The binder covered a surface formed by a helix near the C-terminus of the target, the tail that follows it, and a neighbouring strand and loop. The target was an inhibitor of vertebrate lysozyme family protein from unclassified Roseateles, and the binder was a 118-residue nanobody. All structures and binding outcomes described here were computed, not measured.

Target sequence: MNLKNCLLRALFVLACSTSLSAHADYAWDLLKRPEFKSAYLKVLGPKASQSWIAKLLGPSEQATRTTIGGEEYIFANSCKPHACDTDNLAIAFGLVSKQVFVLLHEDSGTNVLFGAPPVAVKAEIEAYYLKSFVAR

Starting binder: EVQLQESGGGLVQAGGSLRLSCAASGSISTNDYMGWYRQAPGKQREVVAVISSGGTAYYVDSVKGRFTISRDNAKNTVYLQMNSLKPEDTAVYYCNVKRRSRSTEQEWGKGTLVTVSS

This is the structural model for those sequences.
Amino acid sequence: MNLKNCLLRALFVLACSTSLSAHADYAWDLLKRPEFKSAYLKVLGPKASQSWIAKLLGPSEQATRTTIGGEEYIFANSCKPHACDTDNLAIAFGLVSKQVFVLLHEDSGTNVLFGAPPVAVKAEIEAYYLKSFVAR
Amino acid sequence: EVQLQESGGGLVQAGGSLRLSCAASGSISTNDYMGWYRQAPGKQREVVAVISSGGTAYYVDSVKGRFTISRDNAKNTVYLQMNSLKPEDTAVYYCNVKRRSRSTEQEWGKGTLVTVSS
Repeated sequence: MNLKNCLLRALFVLACSTSLSAHADYAWDLLKRPEFKSAYLKVLGPKASQSWIAKLLGPSEQATRTTIGGEEYIFANSCKPHACDTDNLAIAFGLVSKQVFVLLHEDSGTNVLFGAPPVAVKAEIEAYYLKSFVAR
Repeated sequence: EVQLQESGGGLVQAGGSLRLSCAASGSISTNDYMGWYRQAPGKQREVVAVISSGGTAYYVDSVKGRFTISRDNAKNTVYLQMNSLKPEDTAVYYCNVKRRSRSTEQEWGKGTLVTVSS
């Protein structure tokens, strides 16, 4: 691949340090937004004492965007290193409302939903969770 | 142990419909997730749809709007309504149940063949 092709692709790949990669490409990129970080840690409360939840540096797929009720949301996932089948989460972040919702699963527990999402957002984060961690 | 019995497969023309059923038998507690997967010849098995015990469903994009998954918890049965079938839907369809505890336990059906002719 020559240098010109790398520059063209850099606009779409955060790993190539593209300028527009300030958009959240992965769960950890959301933490770079002060409004997200503040809301995220607040809705998780004591759960944020766990490093894999607070830092979001575990495995993560590229985030997606979905419009719900006229508002654009970023959906992202993450899991605990070496325990992705038992300790995992999905995040919905509203780009207008600045609200954060989290669906968290921990070992031997049930799914817990944080942030009290509206019905339509709840349905979408649940479907996203199934795609991320159940449908394989 | 749990046994899964699929039914409803067969040969259908493109644009047609089929309804798959899968009943779980044996001594069964609550299944957290039930689903349908498919495997076309020479391809890896792929998810078609998954439904939680609360009724939330996920669909692969290629079937969204055409297929509907549902479940009857009292009968421990999952259904797949397949409408507007296409030749690319031709595959062996497998029923799957998952129970989540410390690890995910799962069971697979033996599969039912769906053939969609053009």

Residues are numbered sequentially along each chain, not by an antibody convention. Initially, binder Y33 (CDR1), V47 (framework), and V50, T56 and Y58 (CDR2) lay along the target's helix and tail, while R100 (CDR3) reached target H105 and Y129. Each candidate was compared with the baseline, the best design up to that point.

## Candidate 1

Following Y58R, the predicted complex was much less stable. The tyrosine had packed against target L130, K131 and A135, whereas the variant could not be placed with confidence. Arginine probably suited this patch poorly, replacing a flat ring with a positive charge near a lysine.

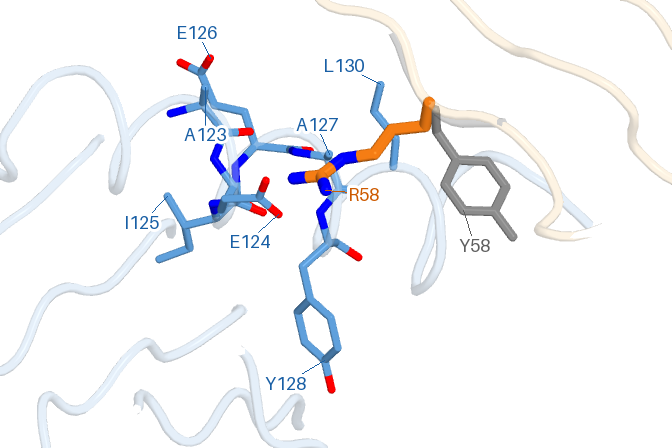
Y58R overlaid on the earlier pose near target E126, A127 and L130, with the old side chain gray, the new one orange and target residues blue. Only one of the repeated predictions is pictured each time, with dashes for its possible hydrogen bonds; the text follows the consensus of the predictions, so the two can differ.

## Candidate 2

Predicted binding by the A57L/R102H variant trailed that of the baseline. Before and after, binder position 57 only grazed target A127 and L130, and position 102 grazed T86 and D107. These contacts did not explain the decline, although losing a positive charge near D107 may have contributed.

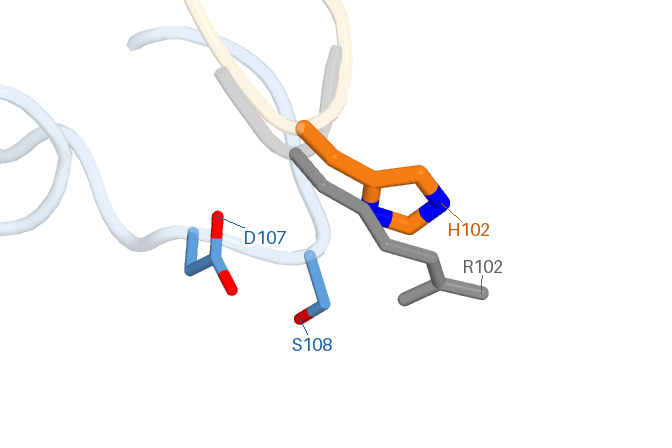
R102H with target D107 and S108.

## Candidate 3

With T56I and E105T, binding was expected to be better. Isoleucine gave up threonine's hydrogen bond to target E126 but packed against E126, A127 and L130, plausibly suiting the helix's nonpolar face. Binder position 105 in CDR3 made no lasting contact either way. Neither substitution was isolated, and both entered the baseline.

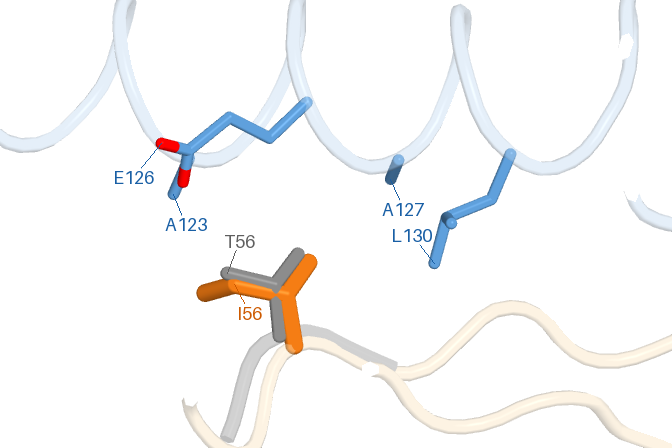
T56I with target E126, A127 and L130.

## Candidate 4

In this binder, N31K reduced predicted binding. The CDR1 asparagine had no stable contact, and lysine merely brushed target G109, leaving the decline unexplained.

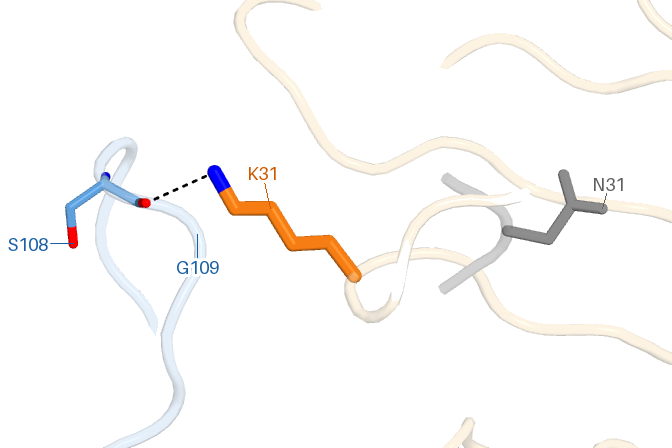
N31K near target S108 and G109, with the old binder overlaid on the new pose.

## Candidate 5

The prediction for S52L, I56V, Y58I and S103D together was much worse binding. The binder shifted: its L52 packed on target N111 and Y129, V56 made only faint contact, and I58 lay on E126 and L130, away from K131 and A135. Binder D103 lost a marginal contact with target T86, and R100 lost its hydrogen bond to Y129. New contacts in the shifted pose apparently did not compensate.

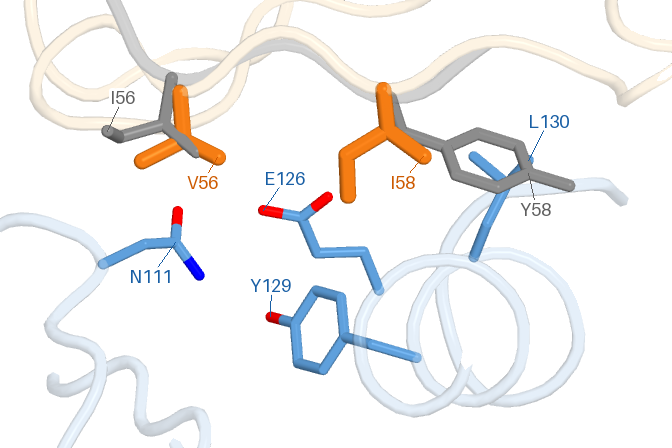
Y58I and I56V near target N111, E126, Y129 and L130, with the old binder overlaid on the new pose.

## Candidate 6

Following I56R, the binder was expected to hold the target far less tightly. It adopted a different pose, in which the arginine lay against the like-charged target R136 instead of E126, A127 and L130. A long, charged side chain appeared ill suited to the original helix site, despite the nearby glutamate.

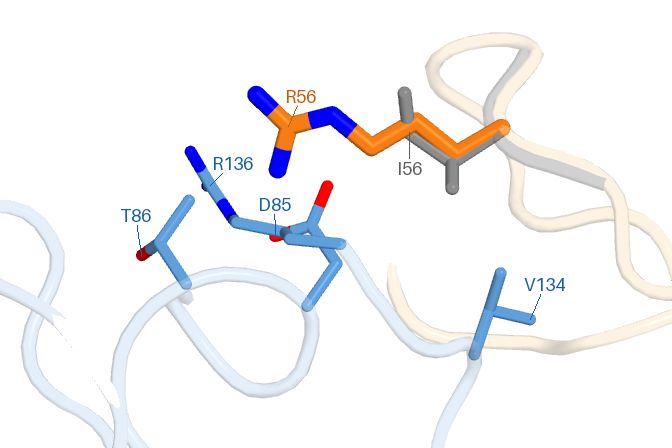
I56R near target D85, T86, V134 and R136, with the old binder overlaid on the new pose.

## Candidate 7

After R100F, the modelled complex was less stable. Phenylalanine packed on target H105 and Y129 but could not reproduce arginine's hydrogen bonds to Y129 and the D85 backbone. Contacts gained elsewhere, including binder V50 on target V134, seemed insufficient to offset the change.

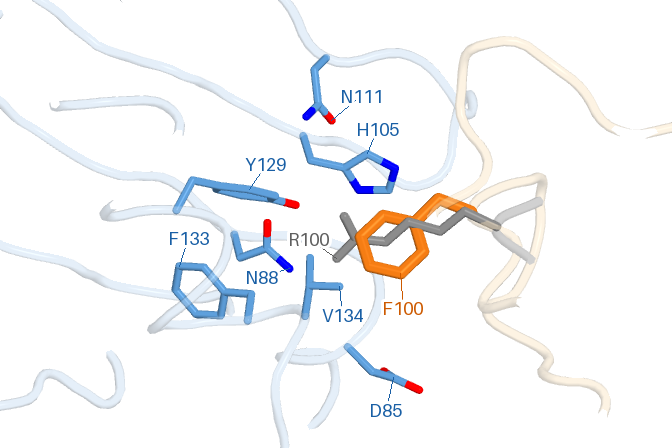
R100F with target D85, H105, Y129 and F133.

## Candidate 8

Computed binding by the A57E/S103D variant fell far behind the baseline. Binder position 57 still skimmed target A127 and L130, and position 103 skimmed T86. The contacts offered no explanation, though two added negative charges may have been unwelcome on a surface bearing D85, D107 and E126.

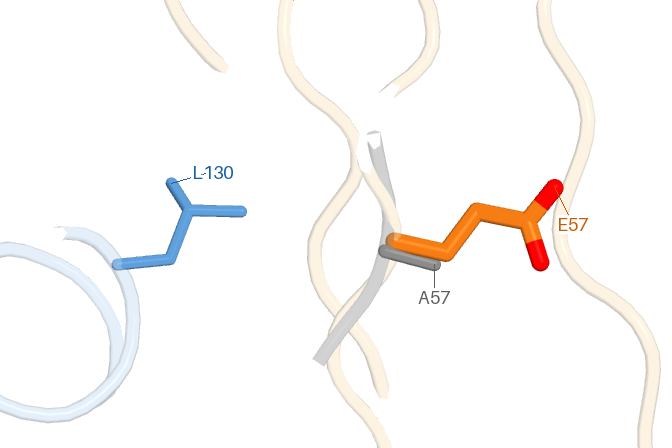
A57E beside target L130.

## Candidate 9

When Y33W and R102N were made, the expected binding was much poorer. Tryptophan kept tyrosine's packing on target L130 and V134 and added Y129, while asparagine lost arginine's light contact with T86 and D107. Either the larger ring or the lost charge could have been responsible.

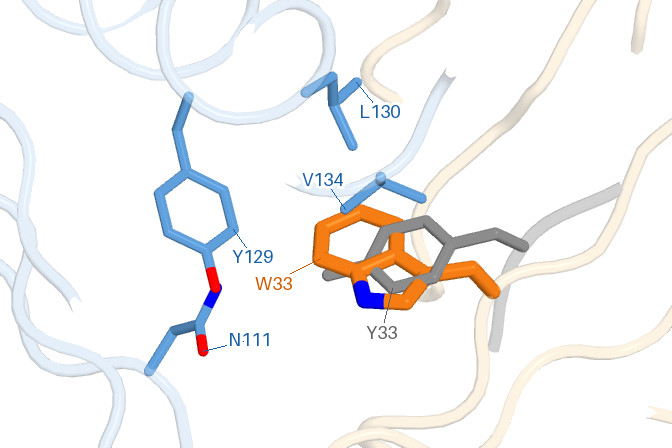
Y33W with target Y129, L130 and V134.

## Candidate 10

Together, Y58H and S103T sharply reduced predicted binding. In a different pose, histidine packed on target L130 and V134 and hydrogen-bonded to the A135 backbone, but left K131. Binder T103 moved to target Y26 and W28. The smaller, more polar ring may have anchored the helix less well, though it was not tested alone.

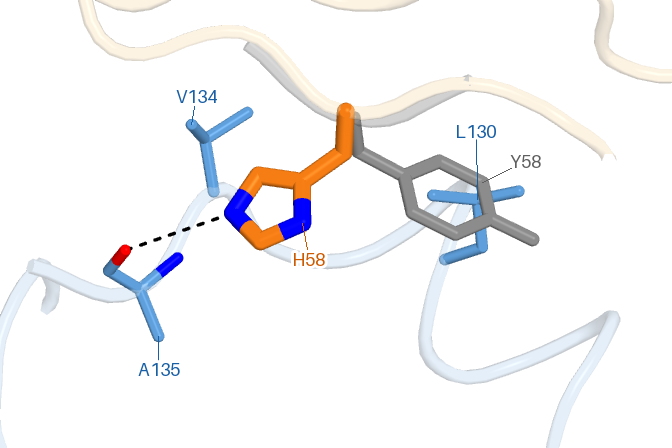
Y58H near target L130, V134 and A135, with the old binder overlaid on the new pose.

## Candidate 11

For Y33A with R100K, the forecast was much worse binding. Alanine lost the ring's packing on target L130 and scarcely reached V134. Lysine kept the charge and the contact with target H105, but neither of arginine's hydrogen bonds. Both changes thinned the interface, so their effects could not be separated.

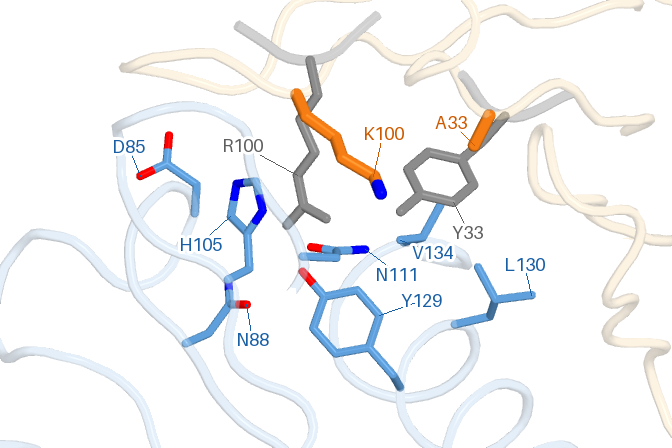
R100K and Y33A with target D85, H105, Y129, L130 and V134.

## Candidate 12

Following N31K, R100L, T104G and Q106N, the binder was predicted to bind more tightly, and all four were carried forward. Leucine gave up arginine's hydrogen bonds but packed on target H105, Y129 and F133, with a backbone hydrogen bond to H105. Binder R102 gained a backbone hydrogen bond to target D107, K31 packed on T110, and V50 added L130 and V134. Binder G104 and N106 made no persistent contact.

The new backbone bonds suggested that CDR3 had settled more closely against the target. No single substitution could be credited, and N31K alone had been unfavorable.

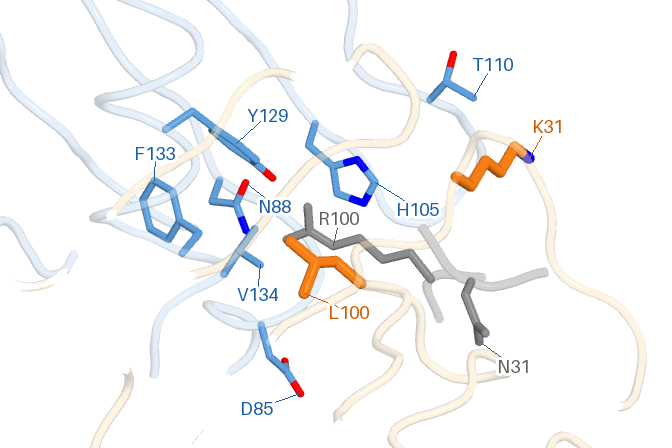
R100L and N31K with target H105, T110, Y129 and F133.

## Candidate 13

With Y33F and L100F, the computed complex was far less stable, and no reliable pose emerged. In the baseline, the binder's Y33 hydrogen-bonded to target N111, which phenylalanine's side chain cannot do. The pair also put a rigid ring where leucine had met target H105, Y129 and F133.

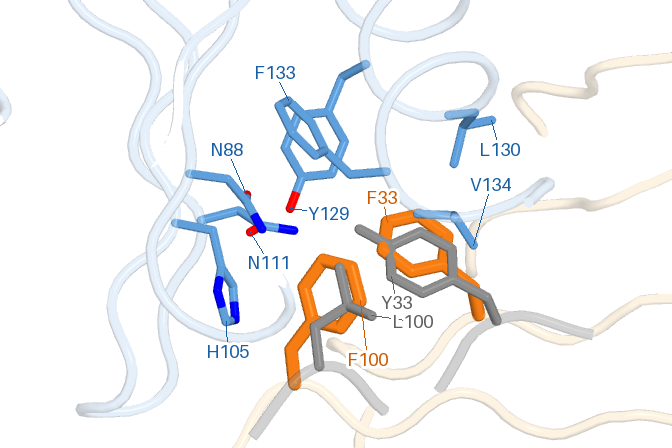
L100F and Y33F with target H105, N111, Y129, L130 and F133.

## Candidate 14

Predicted binding by the L100F variant lagged far behind the baseline. The ring packed on target H105, Y129 and V134, but the F133 contact and the backbone hydrogen bond to H105 disappeared. Phenylalanine had now fared worse than both arginine and leucine, suggesting that shape mattered here beyond hydrophobicity. This substitution alone could account for the previous candidate's decline.

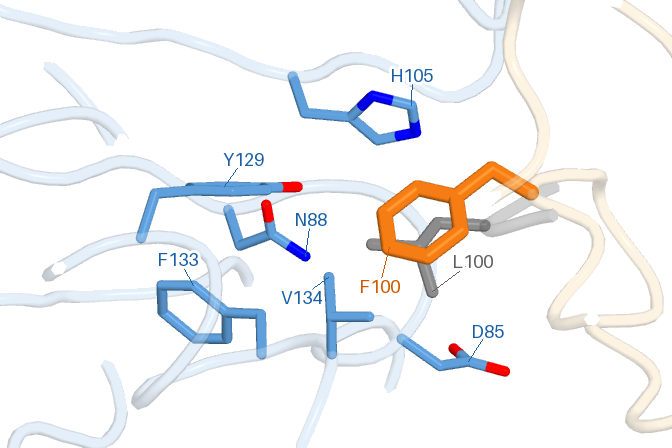
L100F with target H105, Y129, F133 and V134.

## Candidate 15

Once V50W and A57V were made, much poorer binding was expected. Tryptophan touched the same target residues as valine (L130, V134 and A135), and binder position 57 remained peripheral. However, framework Y37 lost its hydrogen bond to the target's V134 backbone, perhaps because the bulky indole held the tail away.

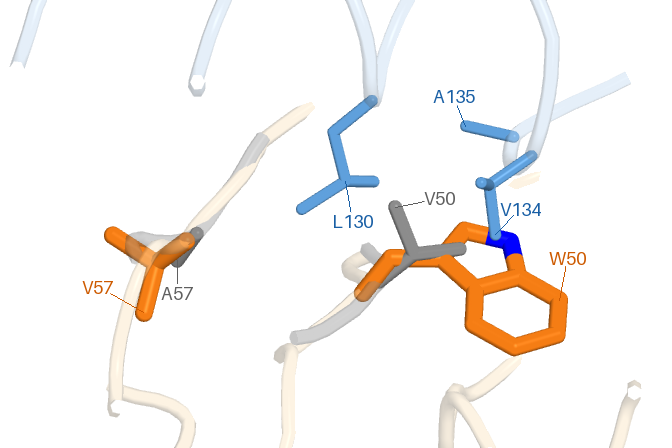
V50W and A57V with target L130, V134 and A135.

## Candidate 16

Combining S52L and I56K greatly reduced predicted binding and left the pose uncertain. Serine had lightly touched target L130, and isoleucine had packed along the helix. The result echoed I56R, but the added bulk at binder position 52 was also a possible cause.

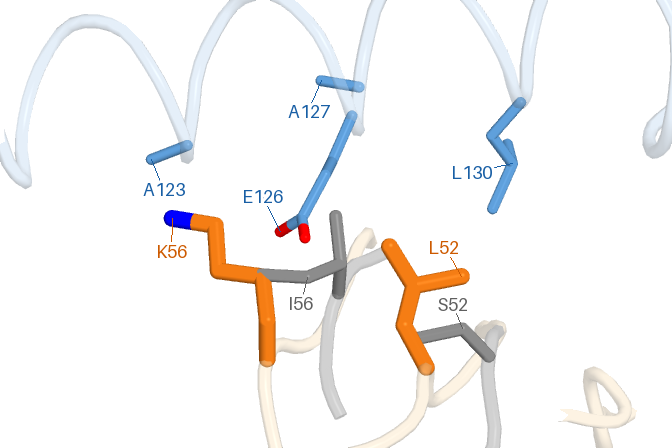
I56K and S52L with target E126, A127 and L130.

## Candidate 17

The prediction for I56A was better binding, and it became the baseline. Alanine packed only on target E126, giving up A127 and L130, and binder L100 lost its packing on Y129. The contacts did not explain the gain; a smaller side chain may have let CDR2 sit more easily against the helix.

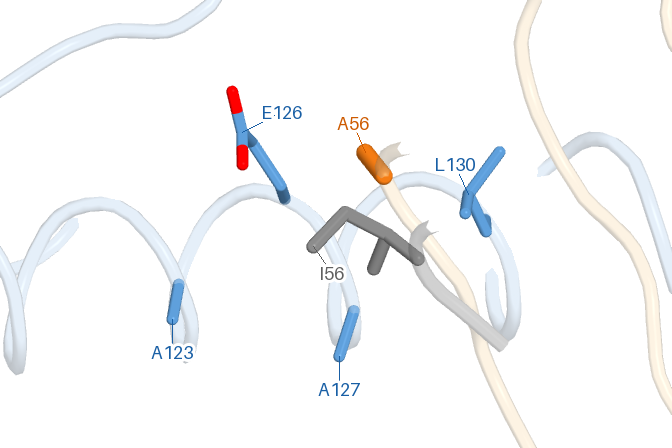
I56A with target E126, A127 and L130.

## Candidate 18

Following K31L and Y58L, the binder was expected to bind less tightly. Binder L31 packed on target T110, in a loop that lysine had only skimmed in this baseline. L58 retained target A127, L130 and K131 but not A135, possibly lacking tyrosine's reach from helix to tail.

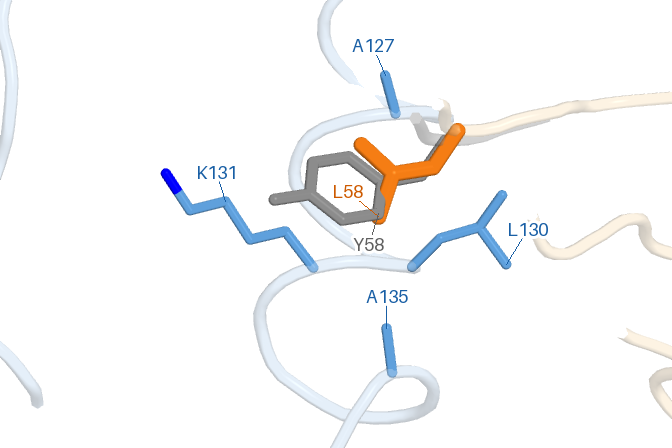
Y58L with target A127, L130, K131 and A135.

## The final design and the target's preferences

Candidate 17 was the best overall, with a confidently modelled interface and far better predicted binding than the start. It carried N31K, T56A, R100L, T104G, E105T and Q106N.

Final binder: EVQLQESGGGLVQAGGSLRLSCAASGSISTKDYMGWYRQAPGKQREVVAVISSGGAAYYVDSVKGRFTISRDNAKNTVYLQMNSLKPEDTAVYYCNVKRLSRSGTNEWGKGTLVTVSS

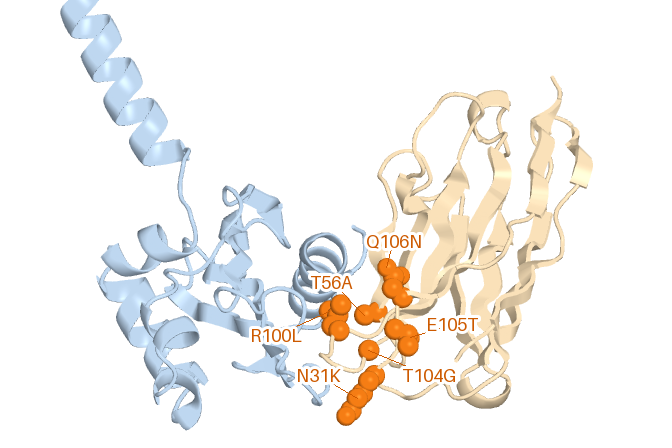
The final complex, with the target pale blue, the binder pale orange and side chains that differ from the start as orange spheres.

The predictions favored nonpolar coverage of target L130, V134 and A135 by binder tyrosines at 33 and 58 and valines at 47 and 50. Every candidate that replaced Y33, V50 or Y58 fared worse, although only Y58R was tested alone. Hydrogen bonds surrounded this core, from binder Y33 to target N111 and from binder Y37 and K98 to the V134 backbone.

In CDR3, the predictions favored leucine at 100, against target H105 and F133, and arginine at 102, which formed a salt bridge with target D107. Backbone hydrogen bonds secured both positions. At binder position 56, facing target E126, alanine was enough.

They disfavored arginine at binder positions 56 and 58 and phenylalanine at 100. Less certainly, since these came only in combinations, they argued against extra bulk at 50, 52 and 57 and acidic side chains at 57 and 103.